Fitting a helical binder to a mixed helix-and-loop surface

How can a small helical protein hold a surface that is only partly greasy? The target here, a transporter from Legionellales, offers a helical stretch where leucines and alanines sit among threonines, an asparagine and lysines, followed by a loop with polar and charged groups. A binder must bury nonpolar surface there without stranding polar groups, and must answer the positive charge of the lysines. Every structure and every effect on binding below is computed, judged from how a structure prediction model scored the interface; nothing has been measured.

Target sequence: MKKYLSIVAGLGLSALVGCQVMSGDESLGQYGSDTAITTNVKAALLKDKRVNSLPINVKTEKGMVVLSGFVRTPAQKIAAGQAARRVHDVKVVRNNLIVR

Starting binder sequence: SNKERKALRTIRAFIKLFTGELDIVLKRDSQMAQSGKYSDKEVKKSLKNDIRNALKKVKKKLKKAGYDKKVIDAQAKRYEKLFMDAIDARYPD

Predicted structure:
């Protein structure tokens, strides 16, 4: 569907409007979804006493959450990954936290 | 539609600005908590105030820039609940 006329430029006004809007809306919707996932992961990390007060960076692309920054213990690294995985719409967690 | 596009632009702008403010707030309150100088009740109160102020700042900025007021208010309410619930769970009293 999206792809049909994702070939957006292929058909006159109707195709242009429909496909560009659909592509734009889908792209914006996905971007908004990833940003919402990031915000939800930050709330989950805040809620979790095991990782509280740690400056953990969170990025999300297409449902993949990347955690980066520094923690003090391997248990904190594991706990942060667990907290992120429990958030809705998270497909994968890449736990790049460094134990120092 | 144009209404729908404006709503989506507003949602995207809100989340982007709020996530940036949230990073500042969480770093500041992490430092406060780690200092050892403040009780859990004091940290909880500070964090709630900082979240509330961050949301107020984002709402004001987006309304001034002409974004959709109804969408701004709905987004602020949603994220306020999310973070107040998280803070209450983190500091249960």
């Amino acid at each position: 569907m999206k792809k049909y006329l994702s070939i957006v430029a292929g058909l006159g006004l109707s195709a242009l409007v429909g496909c560009q809007v659909m592509s734009g809306d889908e792209s914006l919707g996905q971007y908004g979804s990833d940003t919402a996932i990031t915000t939800n992961v930050k709330a989950a990390l805040l809620k979790d006493k095991r990782v509280n007060s740690l400056p953990i960076n969170v990025k999300t692309e297409k449902g993949m959450v990347v955690l980066s920054g520094f923690v003090r213990t391997p248990a904190q690294k594991i706990a942060a990954g667990q907290a992120a995985r429990r958030v809705h719409d998270v497909k994968v967690v890449r736990n790049n936290l460094i134990v120092r | 539609s144009n209404k729908e596009r404006k709503a989506l632009r507003t949602i995207r702008a809100f989340i982007k600005l709020f996530t940036g403010e949230l990073d500042i707030v969480l770093k500041r309150d992490s430092q406060m908590a780690q200092s050892g100088k403040y009780s859990d009740k004091e940290v909880k109160k500070s964090l709630k105030n900082d979240i509330r102020n961050a949301l107020k700042k984002v709402k004001k900025k987006l309304k001034k820039a002409g974004y959709d007021k109804k969408v701004i208010d709905a987004q602020a309410k949603r994220y306020e609940k999310l973070f107040m619930d998280a803070i209450d769970a983190r500091y249960p009293d």

In the starting model, binder helices 1 and 3 do most of the work. Helix 1 runs past target residues Leu28, Thr35, Thr39 and Lys42 to the loop at Ser53, while helix 3 covers Thr39, Asn40, Ala43, Leu46 and Lys47. Helix 2 adds Leu47, which rests on target Leu46. Each mutant below is compared with the current lead, which at first is this starting design.

What happens when helix 3 of the binder carries L82N/A86G?

Prediction: binding is strongly diminished, and the current lead stays. Leu82 had packed on target Asn40 and Ala43, and Ala86 on Ala43, Leu46 and Lys47. The mutant has no reliably placed interface. Both new side chains are smaller, so lost packing is a plausible cause, though the pair cannot be separated.

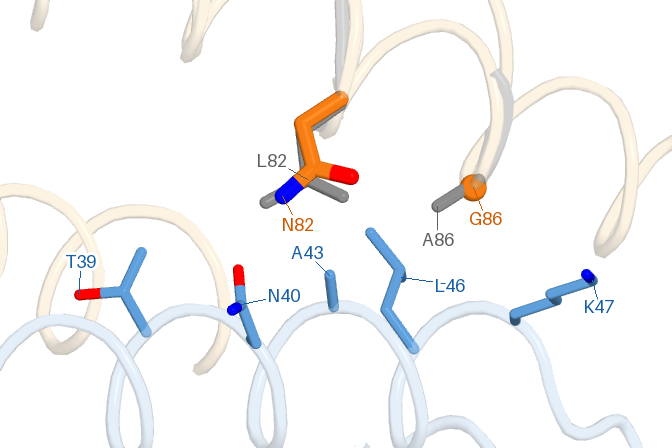
L82N/A86G laid onto the earlier design's pose, with old side chains gray, new ones orange and target Thr39, Asn40, Ala43, Leu46 and Lys47 blue. Each close-up shows one of several predicted models, with close polar atoms joined by dashes; the text goes by what most predictions agree on, which may be fewer bonds.

What does L22K/Y79G do, with one substitution on helix 1 and the other on helix 3?

Prediction: the effect is strongly negative, so the lead is unchanged. Leu22 had packed on target Lys42 and Tyr79 on Thr39; neither contact can be read with confidence in the mutant. Lys22 would put a positive charge near a target lysine, and Gly79 has no side chain to pack. Either could contribute.

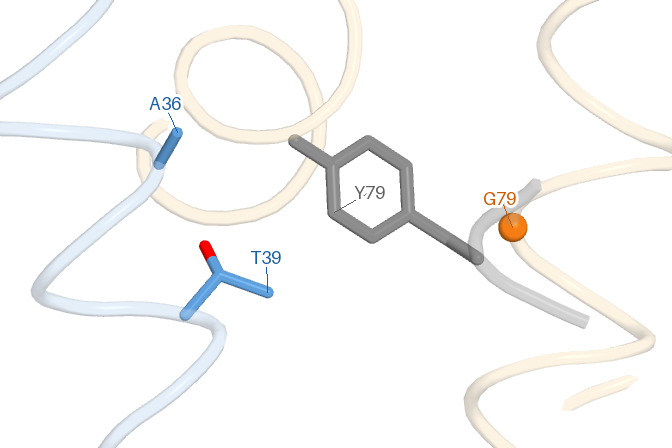
Y79G laid onto the earlier design's pose, with target Ala36 and Thr39.

Suppose A86W is made alone on helix 3. Does a large aromatic side chain help here?

Prediction: no, this substitution greatly diminishes binding, and the lead remains. Ala86 had packed on target Ala43, Leu46 and Lys47, whereas Trp86 leaves the model without a dependable pose. Since this is a single change, the loss belongs to it; the likely reason is that there is too little room for so bulky a group.

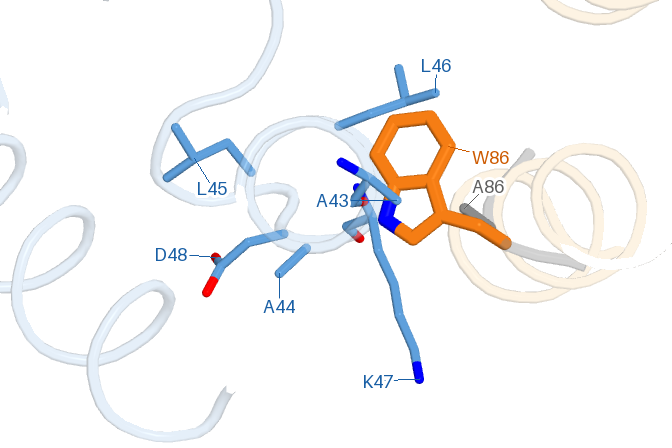
A86W laid onto the earlier design's pose, with target Ala43, Ala44, Leu45, Leu46, Lys47 and Asp48.

What is the effect of L82Q, a single polar substitution on helix 3?

Prediction: binding is boosted, and this mutant becomes the current lead. Leu82 had packed on target Asn40 and Ala43. Gln82 still packs on Ala43 but now hydrogen-bonds to Asn40. A plausible reading is that an amide suits a polar neighbor better than a purely nonpolar side chain does.

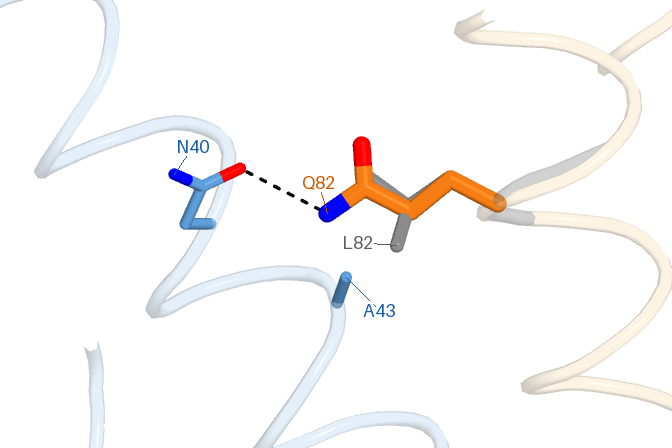
L82Q, with the old binder laid onto the new pose and target Asn40 and Ala43 shown.

With Gln82 in place, how does K16L/F18L on helix 1 fare?

Prediction: it is expected to diminish binding by a large margin, so the lead holds. Lys16 had packed on target Tyr31 and Phe18 on Thr39. Leu16 makes only slight contact with Tyr31 and Thr35, and Leu18 only grazes Thr39, while Thr19 gains packing on Thr38. Leucine is nonpolar too, so the smaller, ringless side chain at 18 may matter, but the two changes are not isolated.

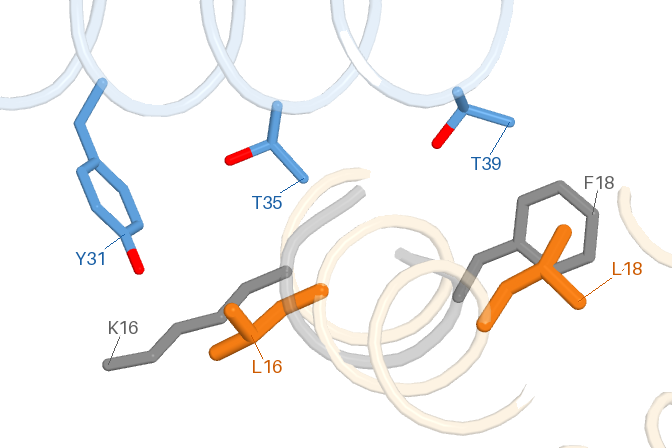
K16L/F18L beside target Tyr31, Thr35 and Thr39.

Next, D23E/A33Y on helix 1: does keeping the acid while adding an aromatic ring help?

Prediction: the effect is negative, and the lead is kept. Asp23 had formed a salt bridge with target Lys42; Glu23 hardly meets it, despite having the same charge. Tyr33 packs on Ser53, which Ala33 had only brushed, but the pose shifts and Arg90 loses its packing on Lys47. The longer acid may fit this spot less well, though Tyr33 could share the blame.

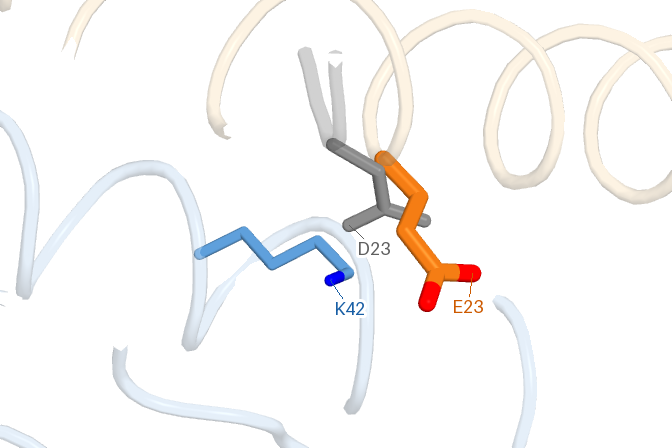
D23E beside target Lys42.

What follows from L22M/A86P, which changes helix 1 and helix 3 together?

Prediction: binding falls sharply, leaving the lead as it was. In the lead, Leu22 packs on target Thr39 and Lys42, and Ala86 on Lys47. No trustworthy arrangement survives in the mutant. Proline commonly disrupts helices, which makes Pro86 a reasonable suspect, but the data do not clear Met22.

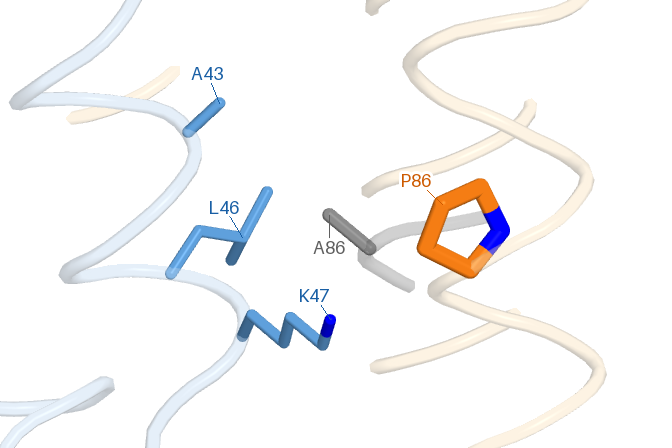
A86P laid onto the earlier design's pose, with target Ala43, Leu46 and Lys47.

How does I11L/F18N, two substitutions on helix 1, change the picture?

Prediction: the effect is strongly negative, and the lead stays. Ile11 had made only a marginal contact with target Gln20, while Phe18 had packed on Thr39. The mutant's contacts cannot be assigned with confidence. Exchanging an aromatic ring for a small polar amide at 18 is the more drastic chemical change, but its share of the loss is not isolated.

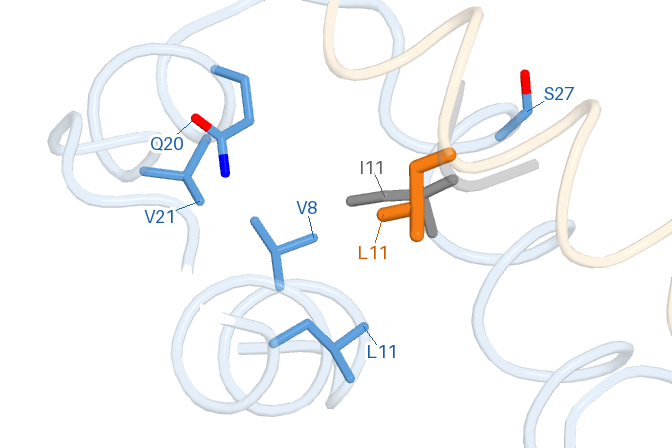
I11L, with target Val8, Leu11, Gln20, Val21 and Ser27.

What does Y79A on helix 3 do when made alone?

Prediction: it greatly diminishes binding, so the lead is retained. Tyr79 had packed on target Thr39; Ala79 has no lasting contact with the target. Here the loss can be assigned to one position, and the missing aromatic ring is its likely source.

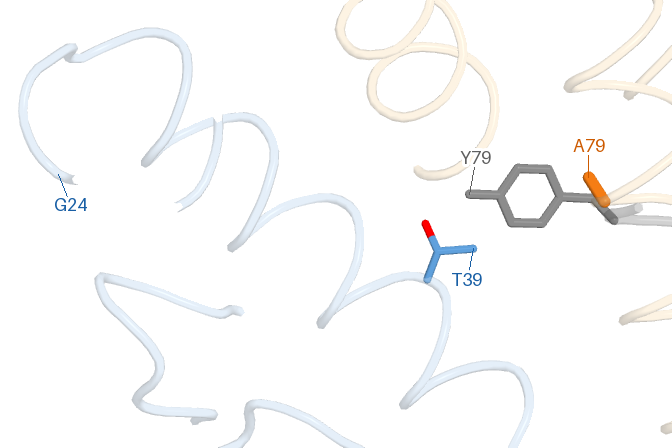
Y79A, with target Gly24 and Thr39.

Does E4A, near the start of helix 1, matter?

Prediction: binding is essentially unchanged, and the lead is not replaced. Neither Glu4 nor Ala4 has a lasting contact with the target. The pose shifts somewhat, but removing this charge appears to cost nothing noticeable, as might be expected of a side chain outside the interface.

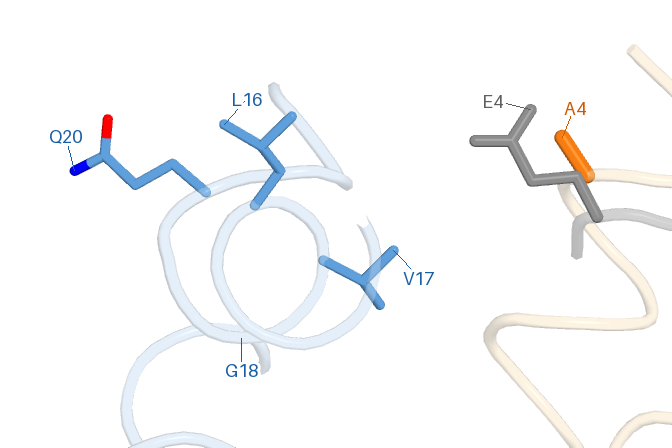
E4A, with target Leu16, Val17, Gly18 and Gln20.

What if helix 1 carries F18D/L22T?

Prediction: a large drop in binding, with no change of lead. Phe18 had packed on target Thr39, and Leu22 on Thr39 and Lys42. Neither replacement is placed with confidence. Both substitutions reduce nonpolar surface, which probably hurts, although the pair does not show which one matters more.

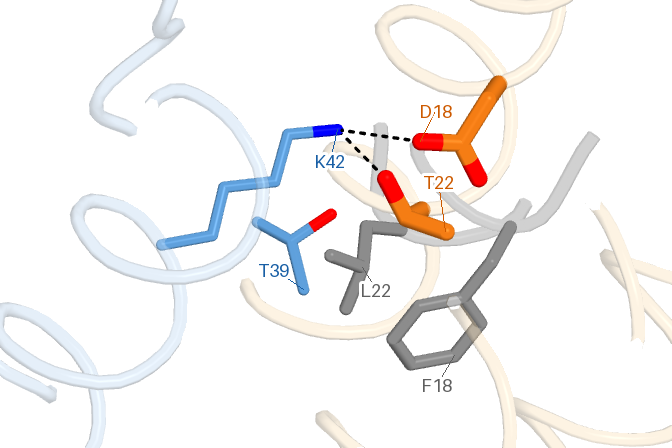
F18D/L22T, with target Thr39 and Lys42.

How does E4Q/D23S, again on helix 1, compare with the lead?

Prediction: it is expected to diminish binding, so the lead remains. Position 4 lacks a lasting target contact before and after. At 23, the salt bridge of Asp with target Lys42 becomes a hydrogen bond from Ser23. The pose shifts, and Thr19 gains packing on Thr38. Losing the negative charge beside a lysine is a likely reason, though the substitutions were made together.

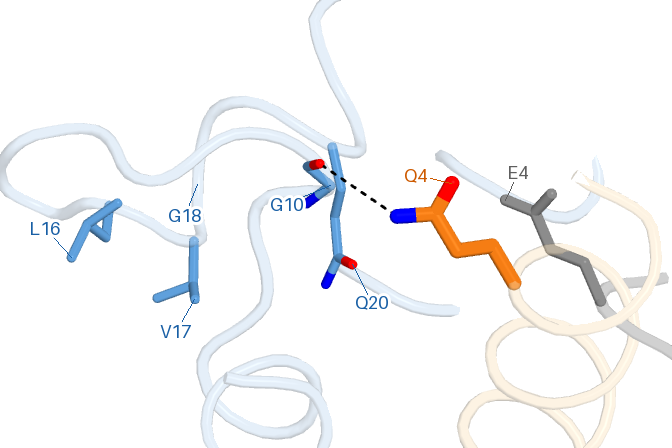
E4Q, with target Gly10, Leu16, Val17, Gly18 and Gln20.

Could two acids near a target lysine work, as in F18E/L22D on helix 1?

Prediction: the effect is strongly negative, and the lead stands. Phe18's packing on target Thr39 and Leu22's on Thr39 and Lys42 give way to an interface the model cannot place securely. Opposite charge near Lys42 evidently does not compensate here, perhaps because two nonpolar side chains are lost at once.

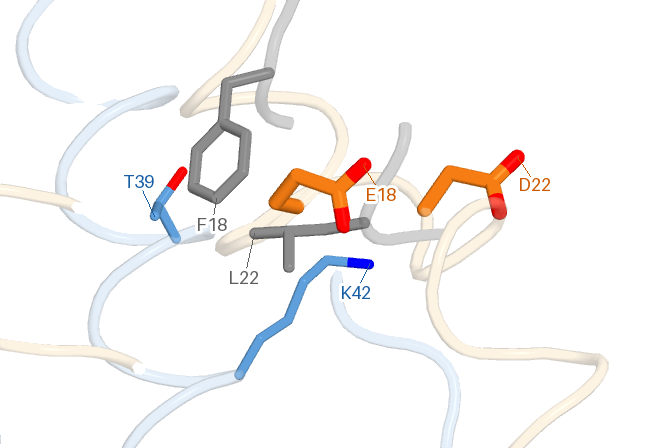
F18E/L22D laid onto the earlier design's pose, with target Thr39 and Lys42.

What does L22N do on its own?

Prediction: this one substitution diminishes binding strongly, and the lead is unchanged. Leu22 had packed on target Thr39 and Lys42; Asn22 has no reliably modelled contacts. The loss is therefore assigned to position 22, where a smaller, polar side chain seems a poor substitute for leucine.

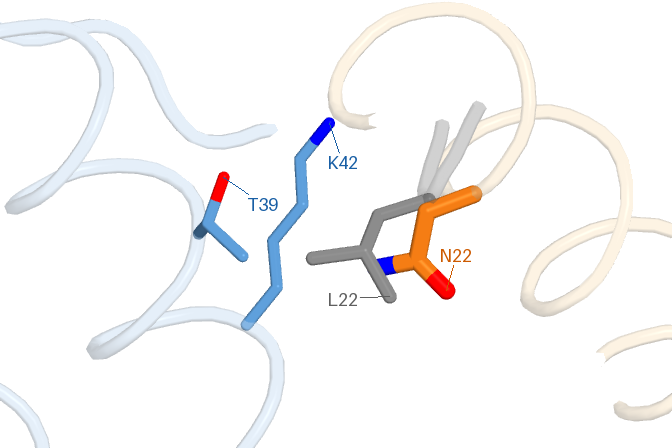
L22N beside target Thr39 and Lys42.

How does R12E/A89V behave, with a charge reversal on helix 1 and a slightly larger side chain on helix 3?

Prediction: there is no meaningful change, so the lead is kept. Arg12 had only brushed target Tyr31, and Glu12 only brushes Leu28 and Gly32. Val89 packs on Lys47 just as Ala89 did. The pose shifts and Pro92 gains packing on Lys49. With such weak contacts at 12, a small effect is unsurprising.

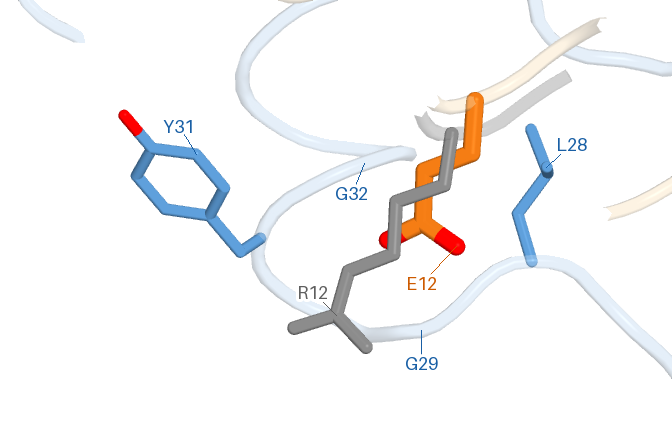
R12E, with target Leu28, Gly29, Tyr31 and Gly32.

What is the result of T19D/Q75R, on helices 1 and 3?

Prediction: the effect is positive, and this mutant becomes the current lead. Thr19 had packed on target Thr35 and hydrogen-bonded to Thr39; Asp19 instead forms a salt bridge with Lys42. Position 75 has no lasting target contact in either version, and Arg90 gains a hydrogen bond to Ser53. The new charge pairing is a likely contributor, but Arg75 was not tested separately.

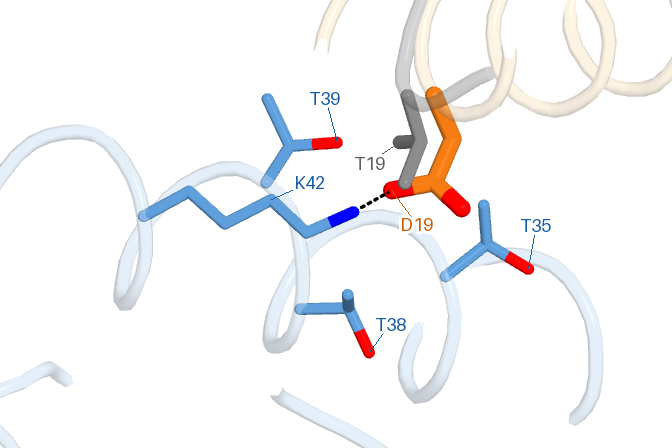
T19D, with target Thr35, Thr38, Thr39 and Lys42.

Building on Asp19 and Arg75, what does R12N/D29W do on helix 1?

Prediction: binding is boosted again, and this mutant takes over as the current lead. Arg12 had hydrogen-bonded to the backbone of target Leu28 and packed on Leu28 and Tyr31; Asn12 barely reaches Leu28 and Gly32. Asp29's hydrogen bond to Ser53 is replaced by Trp29 packing on Leu46 and Ser53. The pose shifts: Ser30 gains Pro55, and Gln34 gains Ser53 and Leu54, while Leu26 and Phe83 lose Leu46 and Arg90 loses Asn52. Added aromatic packing may outweigh these losses, but the pair leaves that unproven.

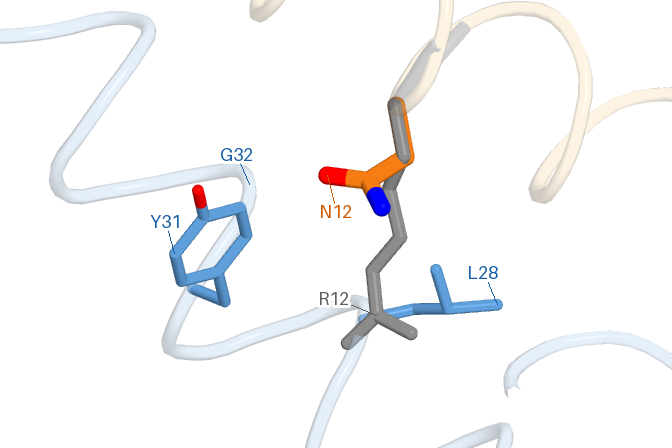
R12N, with the old binder laid onto the new pose and target Leu28, Tyr31 and Gly32 shown.

Finally, can R9N/L22Y improve helix 1?

Prediction: no, binding is diminished, and the lead stays. Position 9 has no lasting target contact before or after, and both Leu22 and Tyr22 pack on target Lys42. The pose shifts, but the listed contacts do not explain the loss.

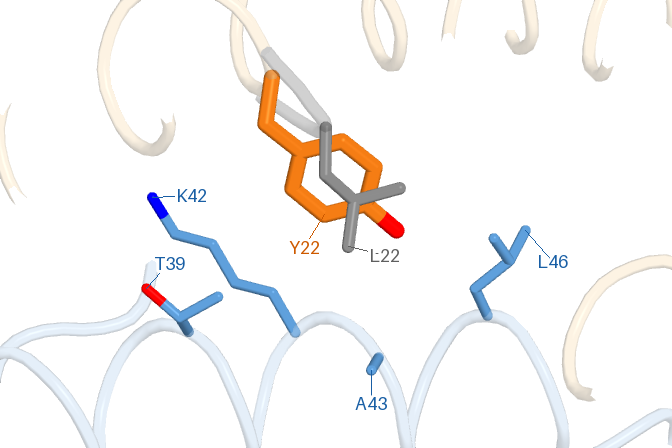
L22Y, with target Thr39, Lys42, Ala43 and Leu46.

The overall best design therefore carries R12N/T19D/D29W/Q75R/L82Q, and its predicted binding is far better than that of the start.

Final binder sequence: SNKERKALRTINAFIKLFDGELDIVLKRWSQMAQSGKYSDKEVKKSLKNDIRNALKKVKKKLKKAGYDKKVIDARAKRYEKQFMDAIDARYPD

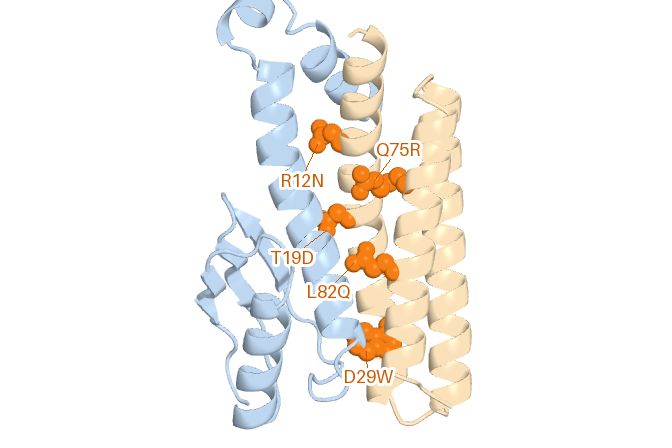
The whole final complex, with the target pale blue, the binder pale orange and the side chains that differ from the start as orange spheres.

What does this target want from a binder? Around target Thr39 and Lys42, the predictions favor keeping binder Tyr79, Leu22 and Phe18. Removing the Tyr79 ring or replacing Leu22 with asparagine is enough to cause a large predicted loss. Every other replacement tried at 22 also came with a loss, as did leucine, asparagine and both acids at 18, but always alongside a second change.

Lys42 favors acids at the right positions. Asp23 and Asp19 both pair with it in the final model; serine or the longer glutamate at 23 appeared only in weaker mutants, each with a partner substitution. An acid is no general remedy, since the mutants with acids at 18 fared badly.

Near Asn40 and Ala43, position 82 favors glutamine, which can both hydrogen-bond and pack. Position 86, against Lys47, favors small alanine: tryptophan alone is predicted to be very harmful, and glycine and proline appeared only in poor pairs. Toward Leu46 and the Ser53 loop, Trp29 is promising but untested apart from Asn12. Positions 4 and 12 look more tolerant, so they are less likely places to find large gains. Arg90, which reaches the backbone of Leu45, Leu46, Asp48 and Val51 in the final model, was never varied, so its importance remains open.